# Reading an antibody interface with a phage tail assembly protein

The target is a phage tail assembly protein from Sphingomonadaceae, or possibly one domain of it.

Target sequence: MELNDQMPSVDDLPEEMVITFRKLLTLGEISYDQIVLREPTALQVTQWDKLSGVEADIVAVSIVSGIPKPAVEKLPIRDLIKASRFIASFLG

Starting antibody Fv: VH: EVQLVESGGGLVQPGGSLRLSCAASGFTNPYYWIHWVRQAPGKGLEWVASIRRSSGATSYADSVKGRFTISADTSKNTAYLQMNSLRAEDTAVYYCARMLTSELSEGPNYRDYWGQGTLVTVSS VL: DIQMTQSPSSLSASVGDRVTITCRASQSIYGYFAWYQQKPGKAPKLLIYSATTLASGVPSRFSGSRSGTDFTLTISSLQPEDFATYYCQQYYSSTVTFGQGTKVEIK

Modelled complex:
């Protein structure tokens, strides 16, 4: 059995993913202790559809989570990648 | 089944033009990027240009910017590479491919797709 | 552009050997990194993406790892069908770049 064949289908995906930070993510006076991601809408996808690389990931996570882009830019990369891959699981 | 098929390669003189086609079939959504990657004889892979089918967004390698234009015809599921002002160093096998451009990959079982390649020879 | 430097340029190994190939990025690209295999006369095929994730259908003898800007492809037990050239690739920026390739020859 190949590892990739064990991945869940889109229909089995959770309604949301929550990433809780070890340290608060701070932007000015506002702090975030987590981000919440849900399946993107088609309108949301249009907001990053022209981008690639890490910029596409940052913008997509910002749009889907509602967290401002400058705050998302401060995420640990492991969290950015984890969030991006959750969003991507719906784009198959 | 997803397939990419290149066509339009051939022999052309320096300064000439050629248009390559990449016919795509079996894709179920418009959000993928189509890339052109070339490989000169005996050399490594070089990315050339990309287009996002859904948005029409494009990107080019510096070595071809201003000379090559990538486009797509969504009604035919075909991407094109218009190559103008060809030079000897453009001689290569040209592949079209779907490959990663970010961590926004398609689904949990991502895989790339490549065509068979088409040879472009630029020689006087 | 982000330069990707592979080593070695070629190597020879026997069936069953553990083989490692390395690639260094000229700047931080984090996990925005892939390995490809290309056999003579064929198109490349993705092996590893996100630095460590096996692509669909790739045998488990292949693995990837990252330490800073250094990336490693490991074949735990080389098989006859693994004779190929291997390329690294970054997709961190909008301009994709590949390493120069590592040719693996089976003795």
């Amino acid at each position: 059995m190949e590892l990739n064949d064990q991945m869940p289908s889109v229909d089995d995906l959770p309604e949301e993913m929550v990433i809780t930070f070890r340290k608060l993510l701070t932007l000015g006076e506002i702090s975030y202790d987590q981000i919440v991601l849900r399946e993107p809408t088609a309108l949301q996808v249009t907001q990053w559809d022209k981008l690639s690389g890490v910029e596409a990931d940052i913008v997509a996570v910002s749009i889907v989570s509602g967290i401002p882009k400058p705050a998302v830019e401060k995420l640990p990369i492991r969290d950015l990648i984890k969030a991006s891959r959750f969003i991507a699981s719906f784009l198959g | 089944e997803v397939q990419l098929v290149e066509s339009g390669g051939g022999l052309v003189q320096p300064g000439g033009s050629l248009r390559l086609s990449c016919a795509a079939s079996g894709f179920t959504n418009p959000y993928y990027w189509i890339h052109w990657v070339r490989q000169a004889p005996g050399k490594g892979l070089e990315w050339v240009a990309s287009i996002r089918r859904s948005s029409g967004a494009t990107s080019y390698a510096d070595s071809v910017k201003g000379r090559f234009t990538i486009s797509a015809d969504t009604s035919k599921n075909t991407a094109y590479l218009q190559m103008n002002s060809l030079r000897a160093e453009d001689t290569a096998v040209y592949y079209c491919a779907r490959m990663l451009t970010s961590e926004l990959s398609e689904g949990p079982n991502y895989r790339d797709y490549w065509g068979q390649g088409t040879l472009v020879t630029v020689s006087s | 552009d982000i330069q990707m430097t592979q080593s070695p340029s070629s190597l020879s190994a026997s069936v069953g050997d553990r083989v490692t190939i390395t690639c260094r990025a000229s700047q931080s690209i984090y996990g925005y990194f892939a390995w490809y295999q290309q056999k003579p006369g064929k198109a490349p095929k993705l092996l590893i993406y996100s630095a460590t994730t096996l692509a669909s259908g790739v045998p488990s003898r292949f693995s990837g790892s990252r330490s800073g800007t250094d990336f490693t492809l490991t074949i735990s037990s080389l098989q006859p069908e693994d004779f190929a050239t291997y390329y690294c690739q970054q997709y961190y920026s909008s301009t994709v770049t590949f390493g120069q390739g590592t040719k693996v020859e089976i003795k």

All the structures and binding outcomes described here come from a model, and none has been measured.

## The heavy-chain loops

Trial 1 makes the change H:S105->R in CDR-H3, where the serine only grazes target A88. (H: and L: mark the antibody's heavy and light chains, target residues have no prefix, and each chain is numbered sequentially.) The change is predicted to be harmless but brings no gain, so the starting design remains the baseline, the best design so far. The arginine also only grazes A88, which suggests that its extra length and charge find little to engage.

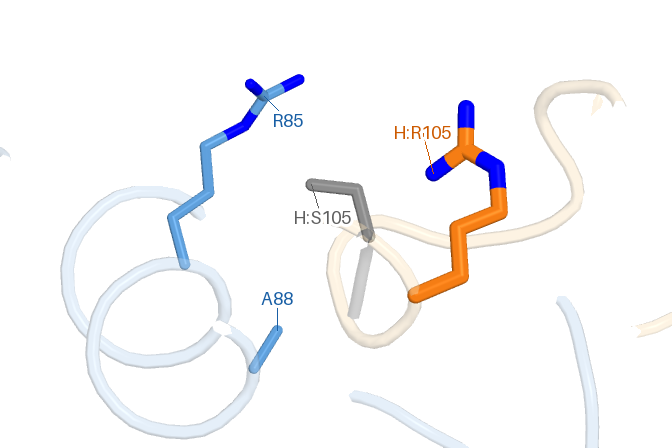
H:S105->R is shown near R85 and A88, with the old side chain in gray, the new one in orange and target residues in blue. The close-ups each come from a single predicted structure, whose polar contacts are dashed; the text counts only contacts that most of the models share.

Trial 2 tries H:W33->F/H:R53->M. The tryptophan in CDR-H1 rests against S52, while the arginine in CDR-H2 has no lasting contact with the target. Computed binding stays about level, and the baseline stands. The phenylalanine still covers S52, so a smaller aromatic ring seems sufficient, and the methionine finds no steady partner. Nearby, H:R52 gains a hydrogen bond to the L51 backbone, while the H:S55 backbone loses its bond to D49.

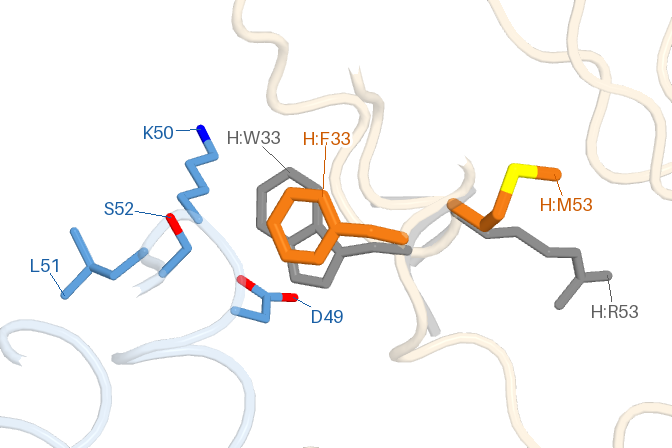
H:W33->F/H:R53->M is shown with target D49, K50, L51 and S52.

In trial 3, H:A57->Q lengthens a CDR-H2 residue that lies against K50. The change is predicted to be tolerated, without benefit, and is not kept. The glutamine leans on K50 as the alanine does, and its amide adds no hydrogen bond to the target, probably explaining the lack of effect.

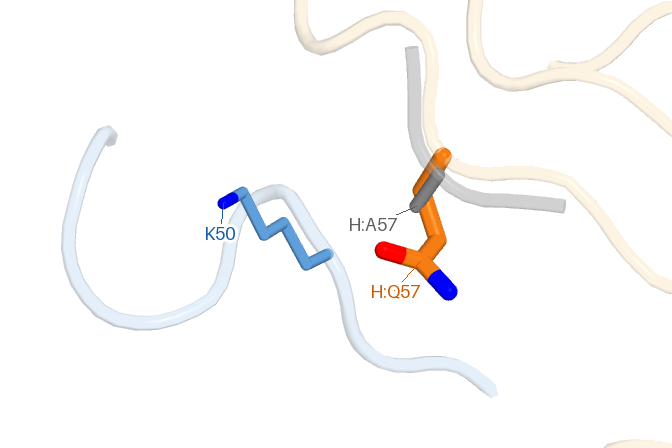
H:A57->Q is shown beside target K50.

Trial 4 combines H:N29->S/H:L104->V. The asparagine in CDR-H1 hydrogen-bonds to the backbone of L91 and G92, at the target's C-terminus. The leucine in CDR-H3 nestles among the helical residues W48, A56, D57, A60, S84 and I87. The pair is computed to be favorable and becomes the baseline.

The serine keeps the bond to L91. The valine touches the same residues as the leucine and adds a backbone hydrogen bond to D57, while H:S102 loses its own bond to that aspartate. Shorter side chains may let the loops settle differently, but neither change can be credited alone.

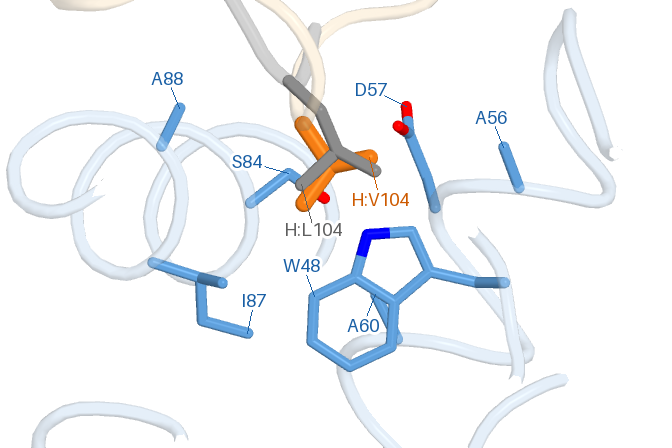
H:L104->V is shown among target W48, A56, D57, A60, S84, I87 and A88.

Trial 5 makes H:E106->I/H:G107->R further along CDR-H3. In the baseline, the glutamate just brushes A88, and the glycine brushes A88 and S89. The pair is computed to be neutral and is set aside. The isoleucine meets R85, the arginine reaches M7 and G92, and H:W33 picks up K50. However, hydrogen bonds from H:S55 to the D49 backbone and from L:T53 to R85 disappear, so gains and losses may cancel.

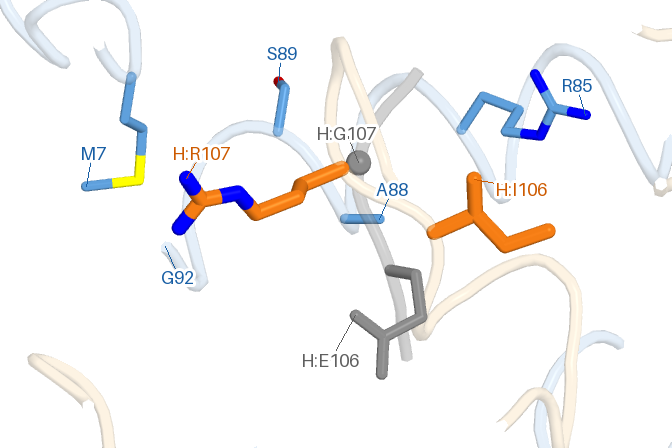
H:E106->I/H:G107->R is shown with target M7, R85, A88, S89 and G92.

Trial 6 turns to CDR-H2 with H:S55->Q. This serine sits against D49 and K50, and its hydrogen bonds with D49 involve the backbones of both residues. Computed binding goes down, so the serine stays. The glutamine still bonds to D49 and touches K50, but the backbone bonds are gone, as is the bond from H:S54 to D49. H:S29 and H:Y31 also lose hold of L91. The longer side chain probably disturbs a closely fitted network around this target loop.

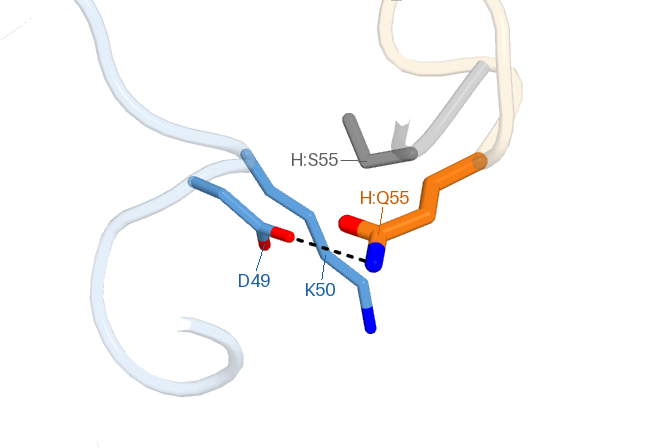
H:S55->Q is shown next to target D49 and K50.

## The light-chain loops and the base of CDR-H3

Trial 7 introduces L:Y32->H/L:S50->W. The tyrosine in CDR-L1 lies across G53, V54 and D57 and hydrogen-bonds to D57, while the serine in CDR-L2 bonds to R85. Together the changes are predicted to be harmful, and both are dropped. The histidine keeps the D57 bond but packs only against V54. The tryptophan trades the R85 bond for contact with I77 and I81. Either the reduced packing at L:32 or the lost polar contact could be responsible.

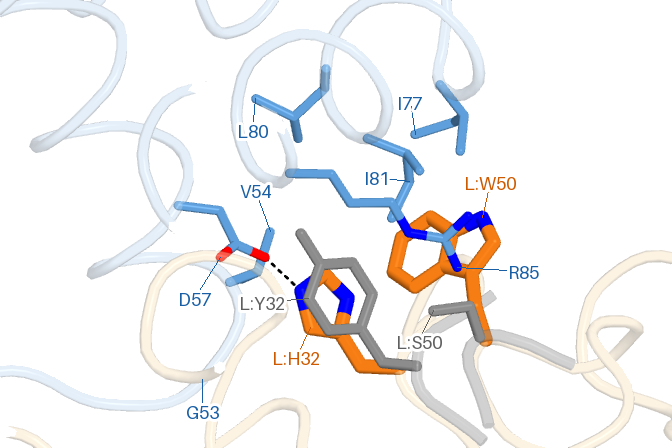
L:Y32->H/L:S50->W is shown with target G53, V54, D57, I77, L80, I81 and R85.

Trial 8 makes H:R98->Q at the base of CDR-H3, where the arginine has only a glancing contact with G92. This is computed to be unfavorable, and the baseline is unchanged. The glutamine has no steady target contact, and H:S54 loses its bond to D49. So faint a direct contact hardly explains the result, though the arginine may help shape the loops or offer useful charge near the target's C-terminus.

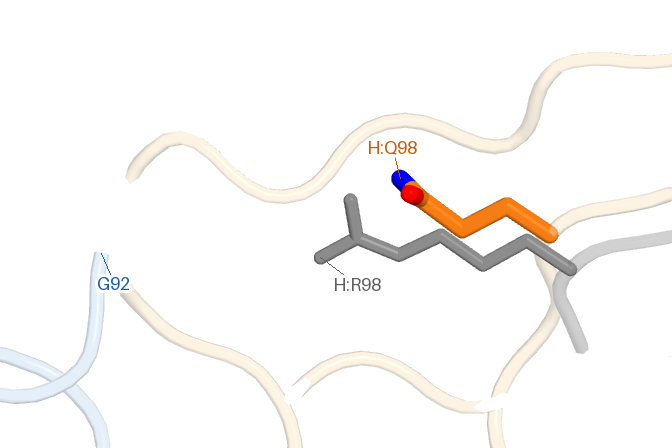
H:R98->Q is shown near target G92.

In trial 9, L:Y92->I replaces a CDR-L3 tyrosine that rests on V54 and shares a backbone-to-backbone hydrogen bond with it. Computed binding goes up, and the isoleucine joins the baseline. Both interactions with V54 persist. In addition, the L:S94 backbone bonds to S52, and H:Y31 comes against D49. A compact aliphatic side chain plausibly fits the valine better than a broad ring does, letting CDR-L3 sit more snugly.

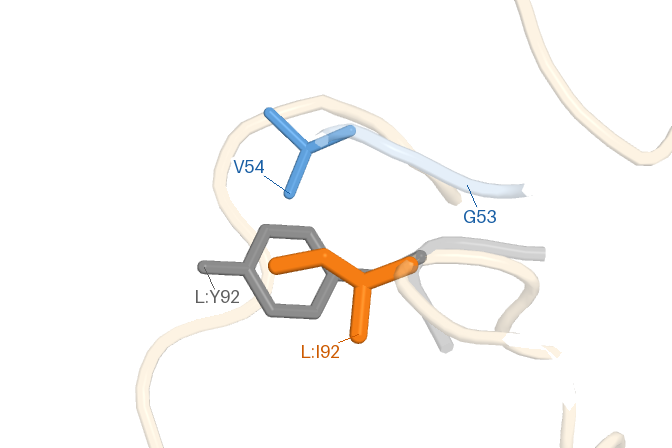
L:Y92->I is shown beside target G53 and V54.

## CDR-H3 and its neighbors along the target helices

Trial 10 tries H:E103->F/H:V104->L. The glutamate forms a salt bridge with R85, touches D57 and I81, and bonds to D57 through its backbone. The valine occupies the pocket lined by W48, A56, D57, A60, S84 and I87. The pair is predicted to be advantageous and is carried forward.

The phenylalanine gives up the salt bridge but keeps the other contacts and also reaches L80. The restored leucine holds the pocket apart from W48. Elsewhere, H:R98 bonds to the G92 backbone, H:S102 regains its D57 bond and H:E106 settles against R85, while H:Y31 leaves D49. A nonpolar ring should suit L80 and I81, although this trial cannot separate its contribution from the leucine's.

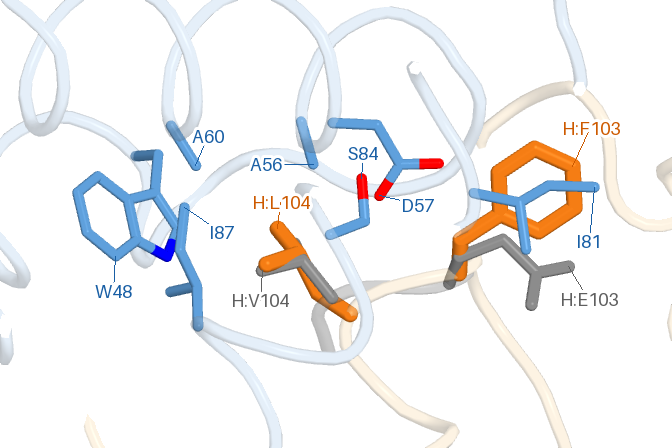
H:E103->F/H:V104->L is shown among target W48, A56, D57, A60, I81, S84 and I87.

Trial 11 pairs H:P30->D/L:I92->Y. The proline in CDR-H1 has no regular target contact, and the isoleucine holds V54 by packing and a backbone bond. Computed binding goes down sharply, and neither change is kept. The tyrosine makes the same kinds of contact with V54, and the aspartate finds no steady partner. H:Y31 gains a bond to W48 and H:W33 touches K50, but H:S29 and H:R98 lose their bonds to the C-terminal backbone, and H:F103 leaves L80. Undoing trial 9 probably accounts for part of the drop, and removing the rigid proline may also loosen CDR-H1.

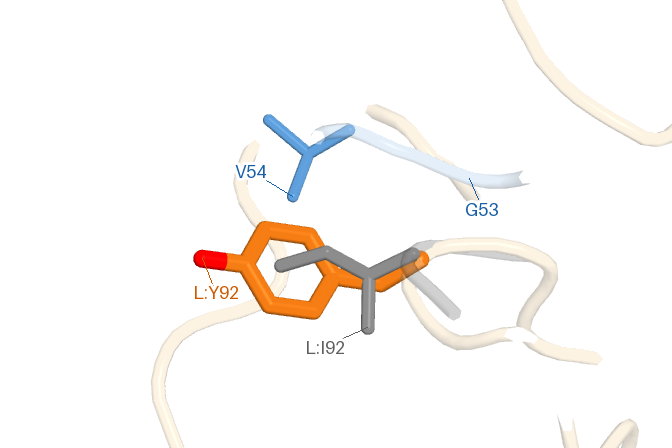
L:I92->Y is shown beside target G53 and V54.

Trial 12 makes L:Y91->R in CDR-L3, where the tyrosine only skims G53. The change is predicted to be severely damaging and is discarded. The arginine also skims G53, and the differences appear in CDR-H3. H:L104 gains W48, but H:R98 loses its G92 bond, H:F103 loses L80 and H:E106 no longer rests on R85. The tyrosine may therefore support that loop from within the antibody, a role poorly suited to a flexible, charged side chain.

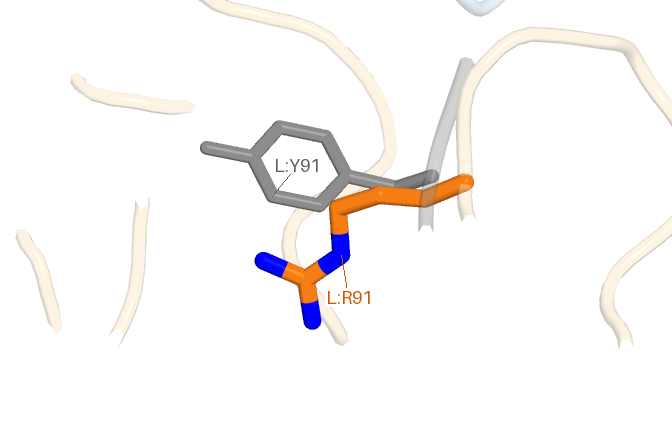
L:Y91->R is shown with no target residue close enough to be drawn.

Trial 13 tests H:G56->L/H:T101->S. The glycine in CDR-H2 has no persistent target contact, while the threonine's backbone hydrogen-bonds to that of G53. Computed binding is essentially unchanged, so the baseline stays. The leucine does not engage the target, the serine preserves the G53 bond, and H:E106 loses its packing against R85. A bond between backbones does not directly need threonine's methyl group, which may explain the tolerance.

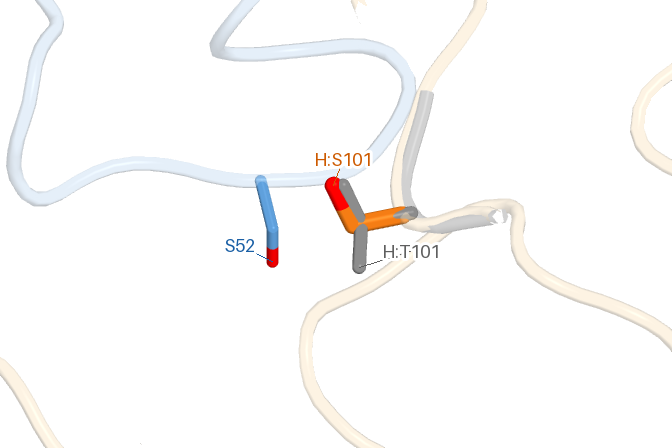
H:T101->S is shown near target S52.

## Around target D57

Trial 14 makes H:Y31->D/L:Y32->F. The heavy-chain tyrosine lies against V45 and L91, and the light-chain tyrosine covers G53, V54 and D57 while bonding to D57. The pair is computed to be strongly unfavorable, and both tyrosines stay.

The aspartate makes no steady contact, and the phenylalanine loses G53 and, lacking a hydroxyl, the D57 bond. D49 loses its salt bridge with H:R52 and its bond with H:S54, and H:S29 releases L91. An acid is probably a poor match for a nonpolar patch near D49, but the missing hydroxyl may contribute too.

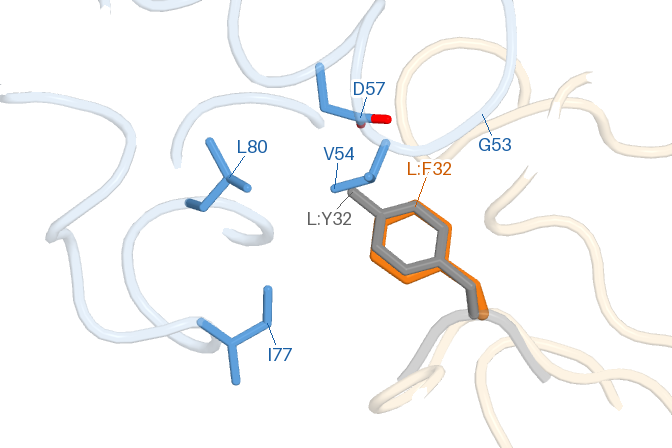
L:Y32->F is shown with target G53, V54, D57, I77 and L80.

In trial 15, H:F103->Y adds a hydroxyl to the ring that touches D57, L80 and I81. This is predicted to be harmful, so the baseline keeps phenylalanine. The tyrosine retains the backbone bond to D57 but now lies against I81 and R85. H:L104 gains W48, while H:Y31, H:R98 and H:E106 lose contacts with L91, G92 and R85, respectively. The hydroxyl is likely costly to bury near L80, pushing the ring toward more polar surroundings.

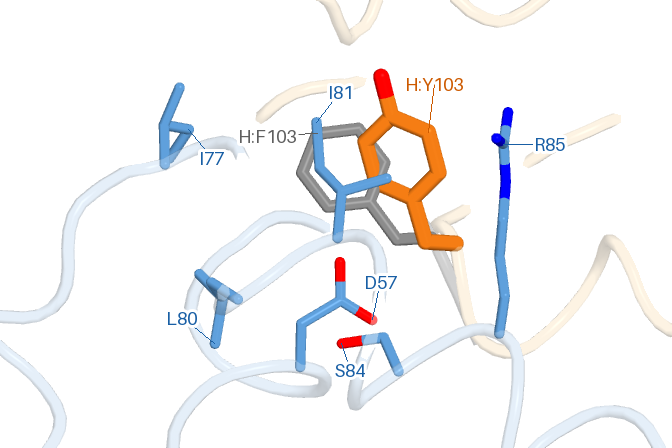
H:F103->Y is shown with target D57, I77, L80, I81, S84 and R85.

Trial 16 combines H:S55->A/H:S102->D. The first serine bonds to D49 and touches D49 and K50, and the second rests on G53 and bonds to D57. Computed binding goes down steeply, and both serines remain. The alanine keeps the packing but loses the hydrogen bonds. The aspartate touches G53 and A56, placing its negative charge close to D57. H:L104 gains W48, but H:S29, H:Y31 and H:R98 lose contacts at the C-terminus. Charge repulsion and a weakened D49 network are both plausible causes.

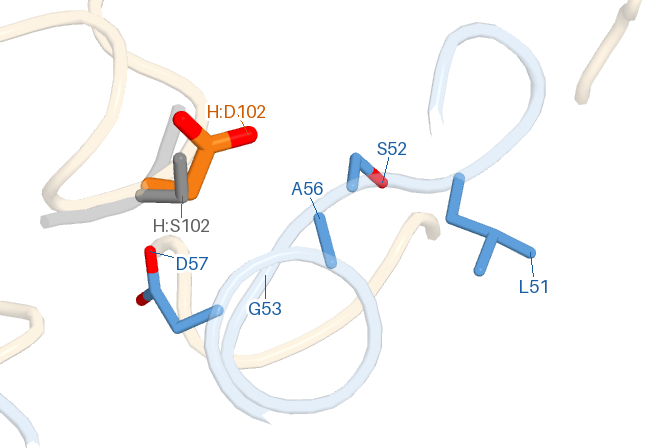
H:S102->D is shown with target L51, S52, G53, A56 and D57.

## The whole interface

The best design is the one from trial 10, whose predicted binding is far better than the starting design's and whose interface is modelled with confidence. It carries H:N29->S/H:E103->F/L:Y92->I, with H:104 back at its original leucine.

Final design: VH: EVQLVESGGGLVQPGGSLRLSCAASGFTSPYYWIHWVRQAPGKGLEWVASIRRSSGATSYADSVKGRFTISADTSKNTAYLQMNSLRAEDTAVYYCARMLTSFLSEGPNYRDYWGQGTLVTVSS VL: DIQMTQSPSSLSASVGDRVTITCRASQSIYGYFAWYQQKPGKAPKLLIYSATTLASGVPSRFSGSRSGTDFTLTISSLQPEDFATYYCQQYISSTVTFGQGTKVEIK

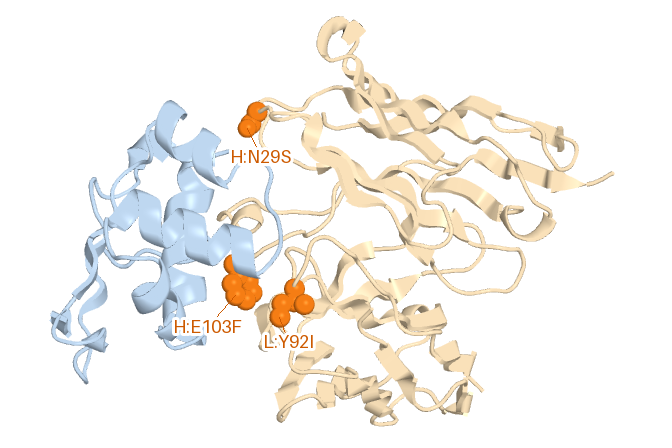
The final complex is shown with the target in pale blue, the antibody in pale orange and the side chains that differ from the start as orange spheres.

The predictions favor nonpolar side chains against the target's helices: phenylalanine at H:103 beside L80 and I81, leucine or valine at H:104 in the adjoining pocket, and isoleucine at L:92 against V54. Tyrosine is computed to be less favorable at both H:103 and L:92.

They also favor keeping the polar partners of the target's aspartates. D49 is held by H:R52 and the small side chains of H:S54 and H:S55, while D57 is held by L:Y32, H:S102 and the CDR-H3 backbone. At the edges, H:S29, H:Y31 and H:R98 engage the C-terminal residues, and L:S50, L:T53 and H:E106 meet R85.

The substitutions tried at H:33, H:53, H:56, H:57, H:101 and H:105 through H:107 are predicted to be tolerated. The predictions argue against lengthening H:S55, and against assuming that H:R98 or L:Y91 is dispensable because its direct contact is slight. On the less certain evidence of paired changes, they also discourage acids at H:30, H:31 and H:102, a bulky residue at L:50, and replacing the tyrosine at L:32.